# A nanobody against a TACK group clan AA aspartic protease

The nanobody covered a surface made mostly of loops, with some strand and helix, on a clan AA aspartic protease from the TACK group. Aromatic and aliphatic side chains lay there among charged groups and exposed backbone.

Target sequence: MGIRVRVRIVVGERSLETSALLNSGFESDEPDVCIPVALARRLGLWPPQEVRGEDAFTAGGEVTLYVLSAQARIQLLAGGEVKSEAACVLVVNPYVDEVLLSDYVMDELGVVALSFRRGLWRHASDPPSTVRESEKPEYW

Starting nanobody sequence: QLQLVESGGGLVQAGGSLRLSCTASGSIYNMGWFRQGPGKEREFVAVIRLSSGKTYYVDSVKGRFTISRDNAKNTLYLQMNSLKSEDTAVYYCAAITEDNLMKFYWGKGTRVTVSS

All structures and binding effects described here were predicted by computation, and none was measured. Residues are numbered sequentially along each chain, without an antibody numbering scheme. Each step mutated the incumbent, the best design so far.

## Step 1: R49N, I96V and F104Q

Together, R49N, I96V and F104Q lowered predicted affinity. Binder Arg49 had formed a salt bridge with target Asp97, while binder Ile96 and Phe104 had both rested against target Tyr95. The variant could not be placed reliably, and the loss could not be assigned to any one mutation.

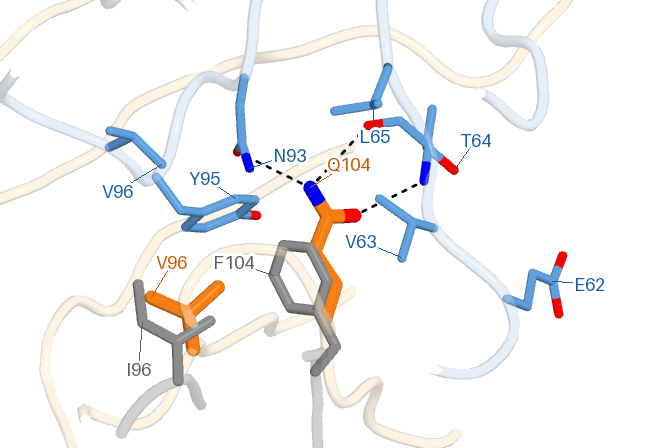
F104Q and I96V are shown near target Val63, Asn93 and Tyr95, with old side chains gray, new ones orange and target residues blue. Each close-up shows one of several predicted models, with close polar atoms joined by dashes; only those that persist from model to model count as bonds in the text.

## Step 2: L101I

Predicted affinity decreased with L101I. Binder Leu101 had lain against target Leu100, and no dependable pose emerged with isoleucine. Since the two are similar in size and hydrophobicity, branching closer to the backbone probably fitted less well.

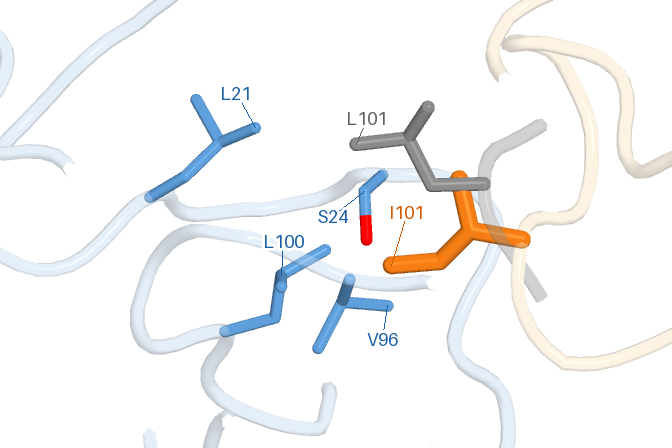
L101I is shown beside target Leu21, Val96 and Leu100.

## Step 3: N30W

N30W gave lower predicted affinity than the incumbent. Binder Asn30 had hydrogen-bonded to the backbone of target Tyr95. A bulky indole would be unlikely to reproduce the small amide's geometry, although the variant's position remained uncertain.

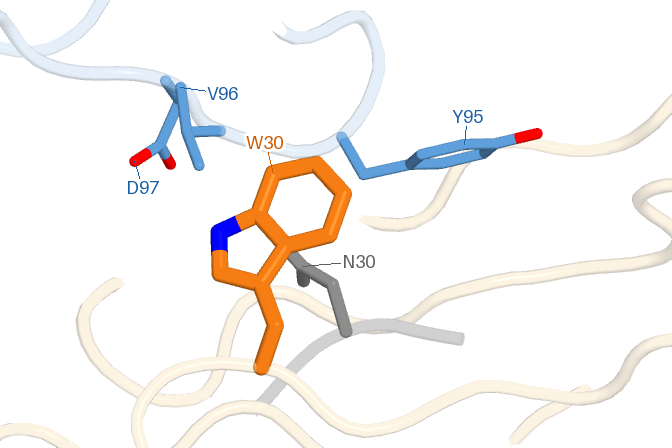
N30W is shown with target Tyr95, Val96 and Asp97.

## Step 4: R49D

With R49D, predicted affinity decreased. Binder Arg49 had paired with target Asp97 and donated hydrogen bonds to the backbone of target Pro94 and Val96. No convincing pose was found, but aspartate presumably lost those bonds and brought a negative charge near an acidic neighbour.

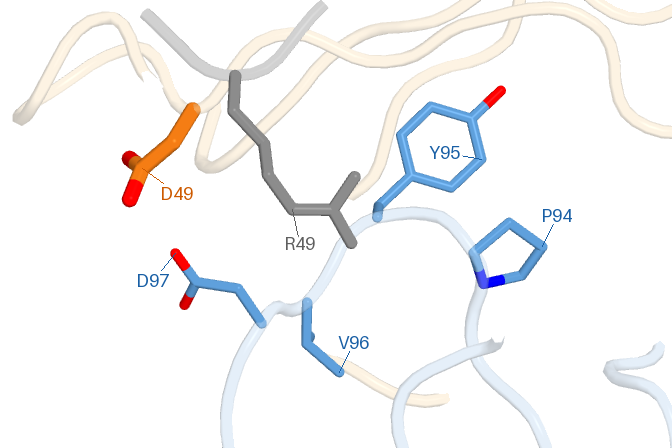
R49D is shown alongside target Pro94, Tyr95, Val96 and Asp97.

## Step 5: G32N, Y56F and N100H

Predicted affinity was lower after G32N, Y56F and N100H. Binder Gly32 had grazed target Tyr95, binder Tyr56 had hydrogen-bonded to the backbone of target Trp140, and binder Asn100 had met target Gly25. Removing the tyrosine hydroxyl or enlarging the glycine could have been costly, but the effects were inseparable and the new contacts unresolved.

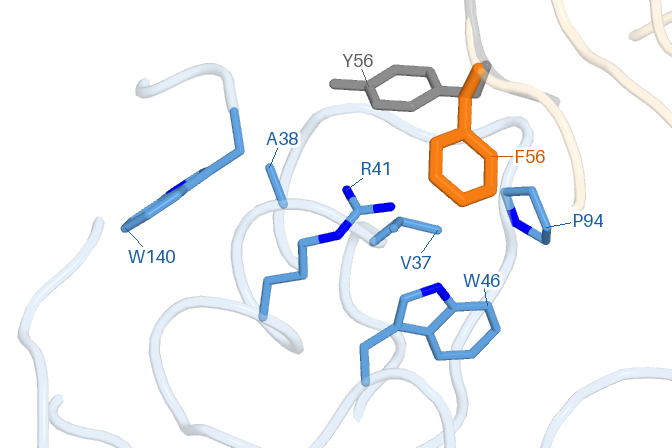
Y56F is shown near target Val37, Arg41 and Trp140, with the variant laid onto the earlier design's pose.

## Step 6: S51R

S51R increased predicted affinity, and the variant became the incumbent. Neither serine nor arginine at binder position 51 held a steady contact with the target. Elsewhere, a close approach between the like charges of binder Lys62 and target Arg41 disappeared. That may have helped, but local contacts did not explain the gain.

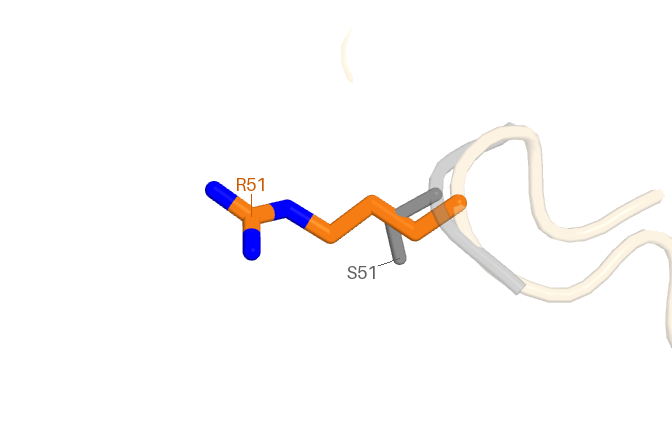
S51R is shown with no target residue close enough to be drawn.

## Step 7: A94Y

A94Y caused a large decrease in predicted affinity. The methyl group of binder Ala94 had sat against target Tyr95, and the mutant had no reliable pose. A phenol ring probably claimed the space that the target's own ring needed.

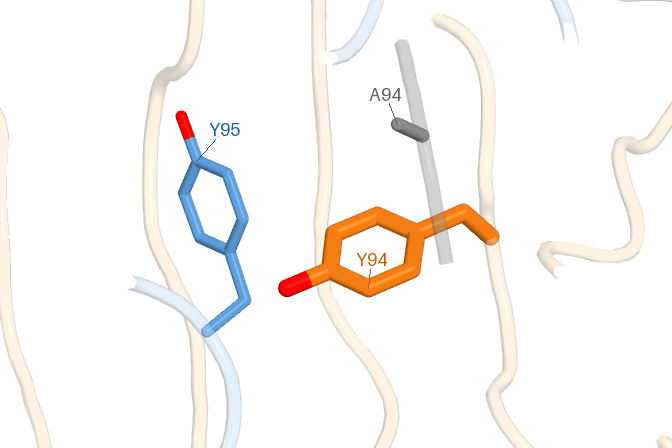
A94Y is shown next to target Tyr95.

## Step 8: G32I

Predicted affinity was far lower with G32I. Binder Gly32 had made only glancing contact with target Tyr95, and the isoleucine variant could not be positioned with confidence. Glycine may have mattered for the room it left, or for a backbone shape that a branched residue resists.

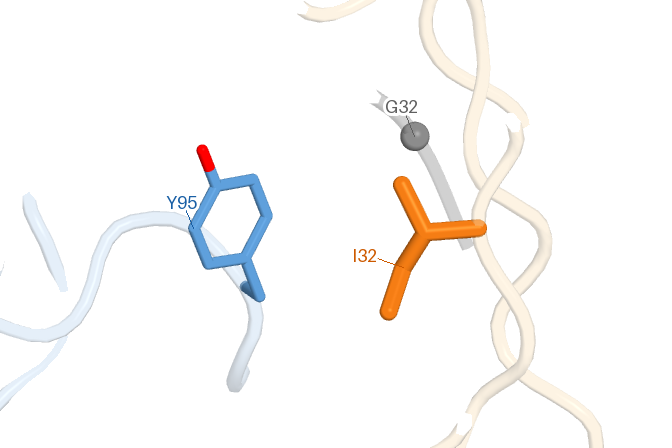
G32I is shown beside target Tyr95.

## Step 9: G32A, V47M and K54R

Combining G32A, V47M and K54R sharply decreased predicted affinity. Binder Val47 had packed against target Tyr95, which binder Gly32 skimmed, while binder Lys54 had just reached target Trp140. Enlarging two neighbours of the tyrosine may have crowded it, though the pose was uncertain and no mutation was isolated.

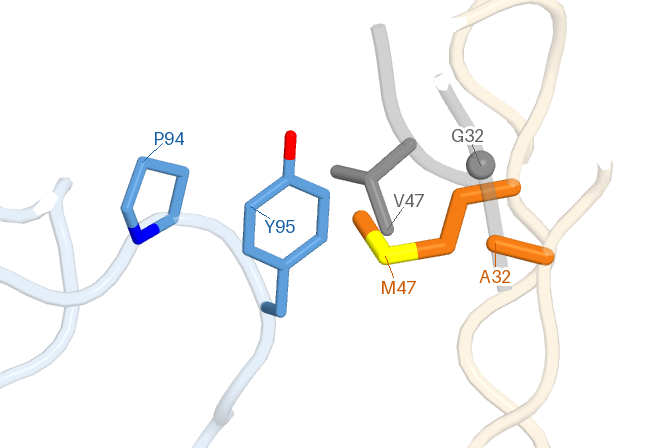
V47M and G32A are shown with target Pro94 and Tyr95.

## Step 10: M31F

M31F left predicted affinity about the same and was not kept. Both methionine and phenylalanine at binder position 31 only brushed target Tyr95, suggesting a minor part in recognition. Binder Asn30 gained packing against that tyrosine without evident benefit.

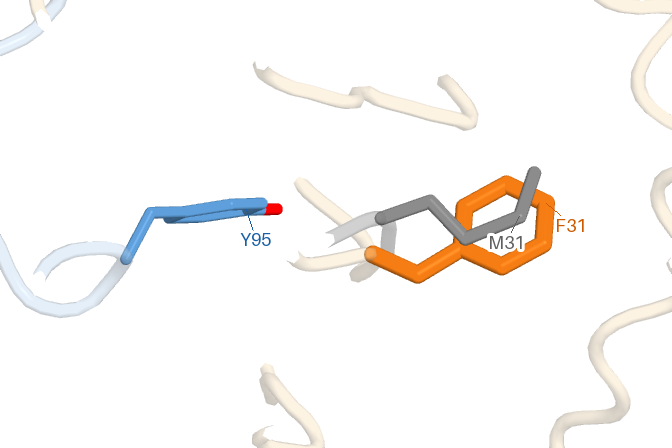
M31F is shown near target Tyr95.

## Step 11: L101H

With L101H, predicted affinity was much lower. Binder Leu101 had made a hydrophobic contact with target Leu100, whereas histidine yielded no trustworthy pose. The flat, polar imidazole was probably a poor match for this aliphatic partner.

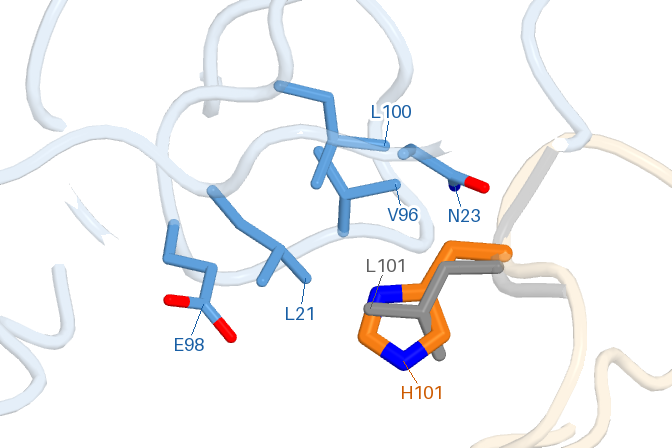
L101H is shown among target Leu21, Glu98 and Leu100.

## Step 12: L101P

L101P decreased predicted affinity. Binder Pro101 preserved the contact with target Leu100 and added a backbone hydrogen bond to target Asn93, but binder Lys62 again approached target Arg41. That repulsion, or proline's smaller surface and constrained backbone, may have outweighed the new bond.

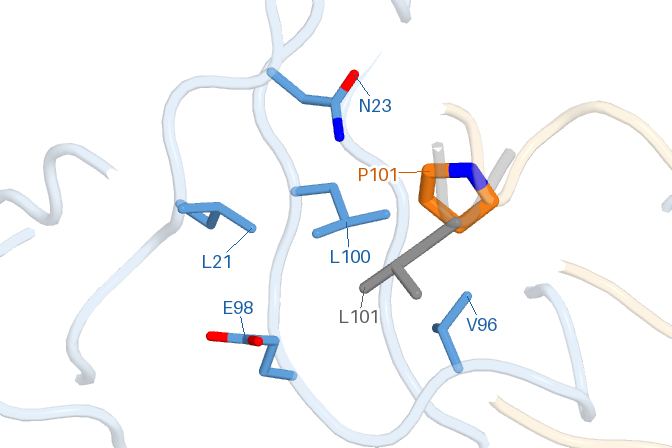
L101P is shown with target Asn23, Val96 and Leu100.

## Step 13: Y29D, R49T and F104K

Predicted affinity fell steeply with Y29D, R49T and F104K. Binder Tyr29 had hydrogen-bonded to target Asp97, binder Arg49 to the neighbouring target backbone, and binder Phe104 had covered target Val63, Asn93 and Tyr95. The new arrangement was unresolved. An acid facing an acid and a charge on a largely nonpolar patch were both plausible liabilities, neither tested alone.

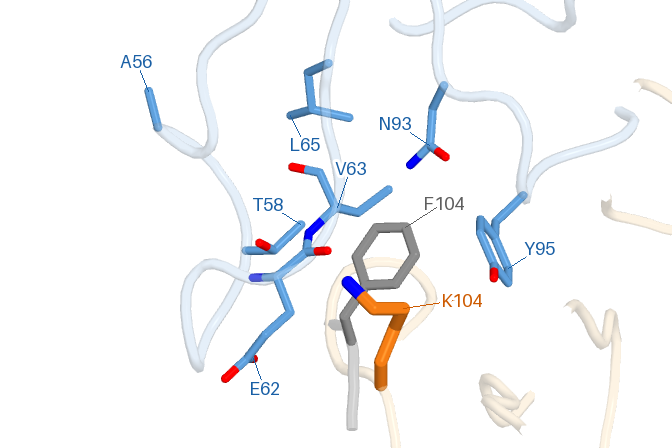
F104K is shown near target Val63, Asn93 and Tyr95.

## Step 14: R49M

Predicted affinity was far higher with R49M, which joined S51R in the incumbent. Binder Arg49 had leaned on target Asp97 and hydrogen-bonded to the backbone of target Pro94 and Val96; methionine instead packed against target Tyr95. In addition, binder Lys54 gained a hydrogen bond to the backbone of target Trp140, and binder Tyr56 settled against target Arg41.

Stripping water from a charged group is costly, and arginine's bonds may not have repaid that cost. A sizeable nonpolar chain seemed to suit the site better, which would also fit the poor showing of variants with short polar residues there.

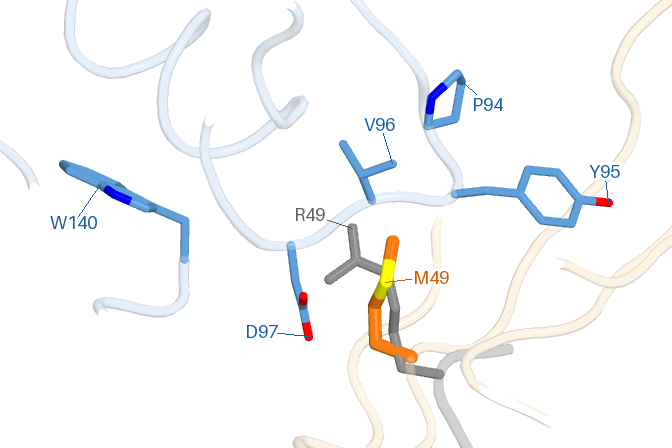
R49M is shown with target Pro94, Tyr95, Asp97 and Trp140.

## Step 15: I96V

On its own, I96V lowered predicted affinity. Binder Val96 still touched target Tyr95, as isoleucine had, but binder Tyr56 lost its contact with target Arg41. Being one carbon smaller, valine probably filled the space beside the ring less completely.

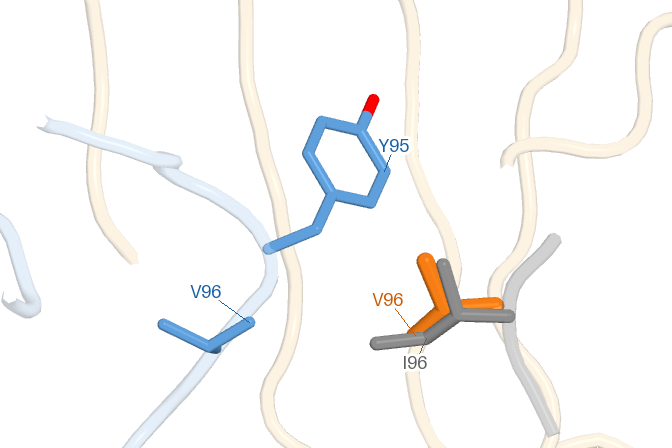
I96V is shown beside target Tyr95 and Val96.

## Step 16: K54S

Predicted affinity was essentially unchanged by K54S, so the incumbent kept its lysine. Serine gave up the hydrogen bond to the backbone of target Trp140, while binder Arg42 gained a backbone hydrogen bond to target Thr64. Either the lysine's bond was worth little or the changes offset each other.

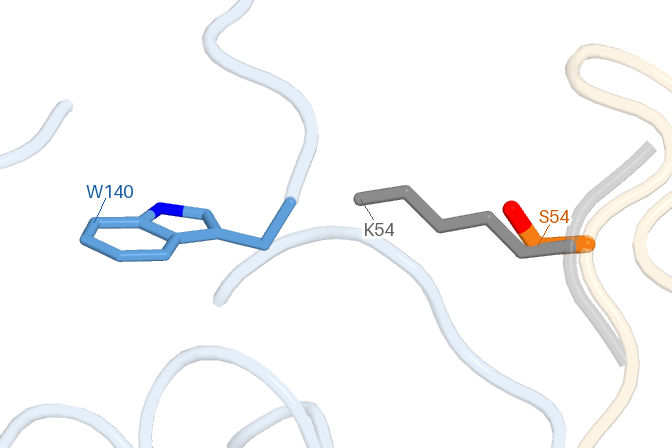
K54S is shown near target Trp140.

## Step 17: I28T, M49L and M102Q

I28T, M49L and M102Q together increased predicted affinity and were carried forward. Binder position 28 had no stable target contact before or after. Binder Leu49 exchanged methionine's packing for light contact with target Pro94, Tyr95 and Asp97. Binder Gln102 stayed against target Phe26 and Leu100 but lost target Cys34, and binder Leu101 gained contact with target Glu98. These shifts did not clearly explain the gain, and no single mutation could be credited.

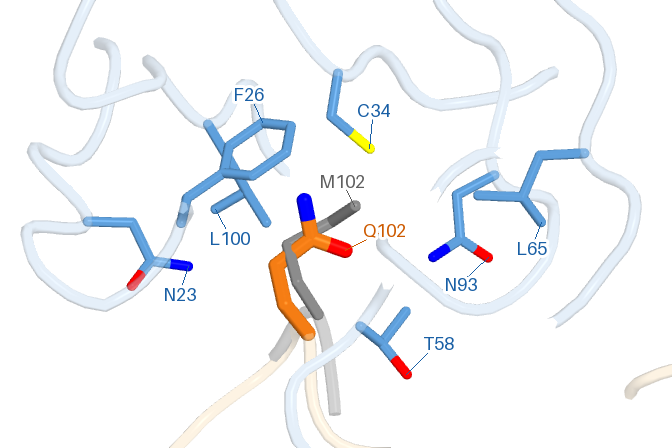
M102Q is shown among target Phe26, Cys34 and Leu100.

## The resulting design

The best design came from step 17 and differed from the start by I28T, R49L, S51R and M102Q. Its predicted affinity was far higher than the starting nanobody's, and its interface was modelled with confidence.

Final nanobody sequence: QLQLVESGGGLVQAGGSLRLSCTASGSTYNMGWFRQGPGKEREFVAVILLRSGKTYYVDSVKGRFTISRDNAKNTLYLQMNSLKSEDTAVYYCAAITEDNLQKFYWGKGTRVTVSS

In this model, binder Arg51 packed against and hydrogen-bonded to target Tyr139, contacts not seen when it was introduced. Binder Lys62 again lay near target Arg41, so that pairing was apparently tolerable.

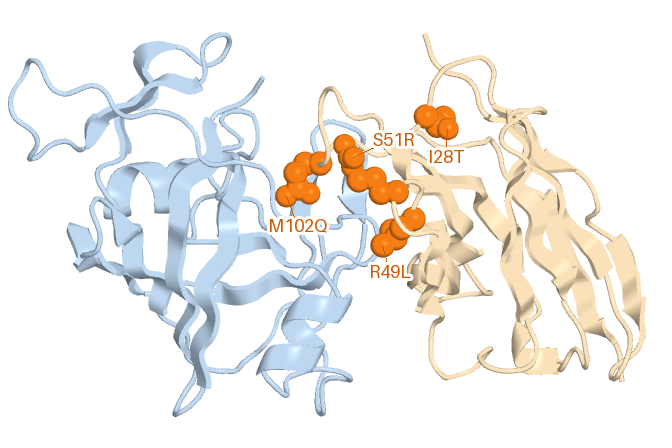
The final complex is shown with the target pale blue, the binder pale orange and side chains that differ from the start as orange spheres.

## What the predictions favored

The interface centred on target Tyr95. Binder Phe34, Phe44, Val47, Ala94, Ile96 and Phe104 surrounded it with nonpolar surface, while binder Asn30 and the backbone of binder Trp33 and Ala46 supplied hydrogen bonds. The predictions favored a close fit here, with the binder keeping small residues at Gly32 and Ala94, a compact amide at Asn30, and isoleucine over valine at 96. Binder position 49 did best with methionine or, in combination with other mutations, leucine.

Against target Leu100, the models preferred leucine at binder position 101 to every alternative tried, and accepted glutamine at 102. They favored arginine over serine at binder position 51 and were indifferent to the single mutations at 31 and 54. Binder Tyr29 and Phe104 appeared worth keeping, although they were changed only in combinations.

On the binder, the predictions argued against added bulk at 30, 32 and 94, short polar or acidic residues at 49, and changes of shape or polarity at 101.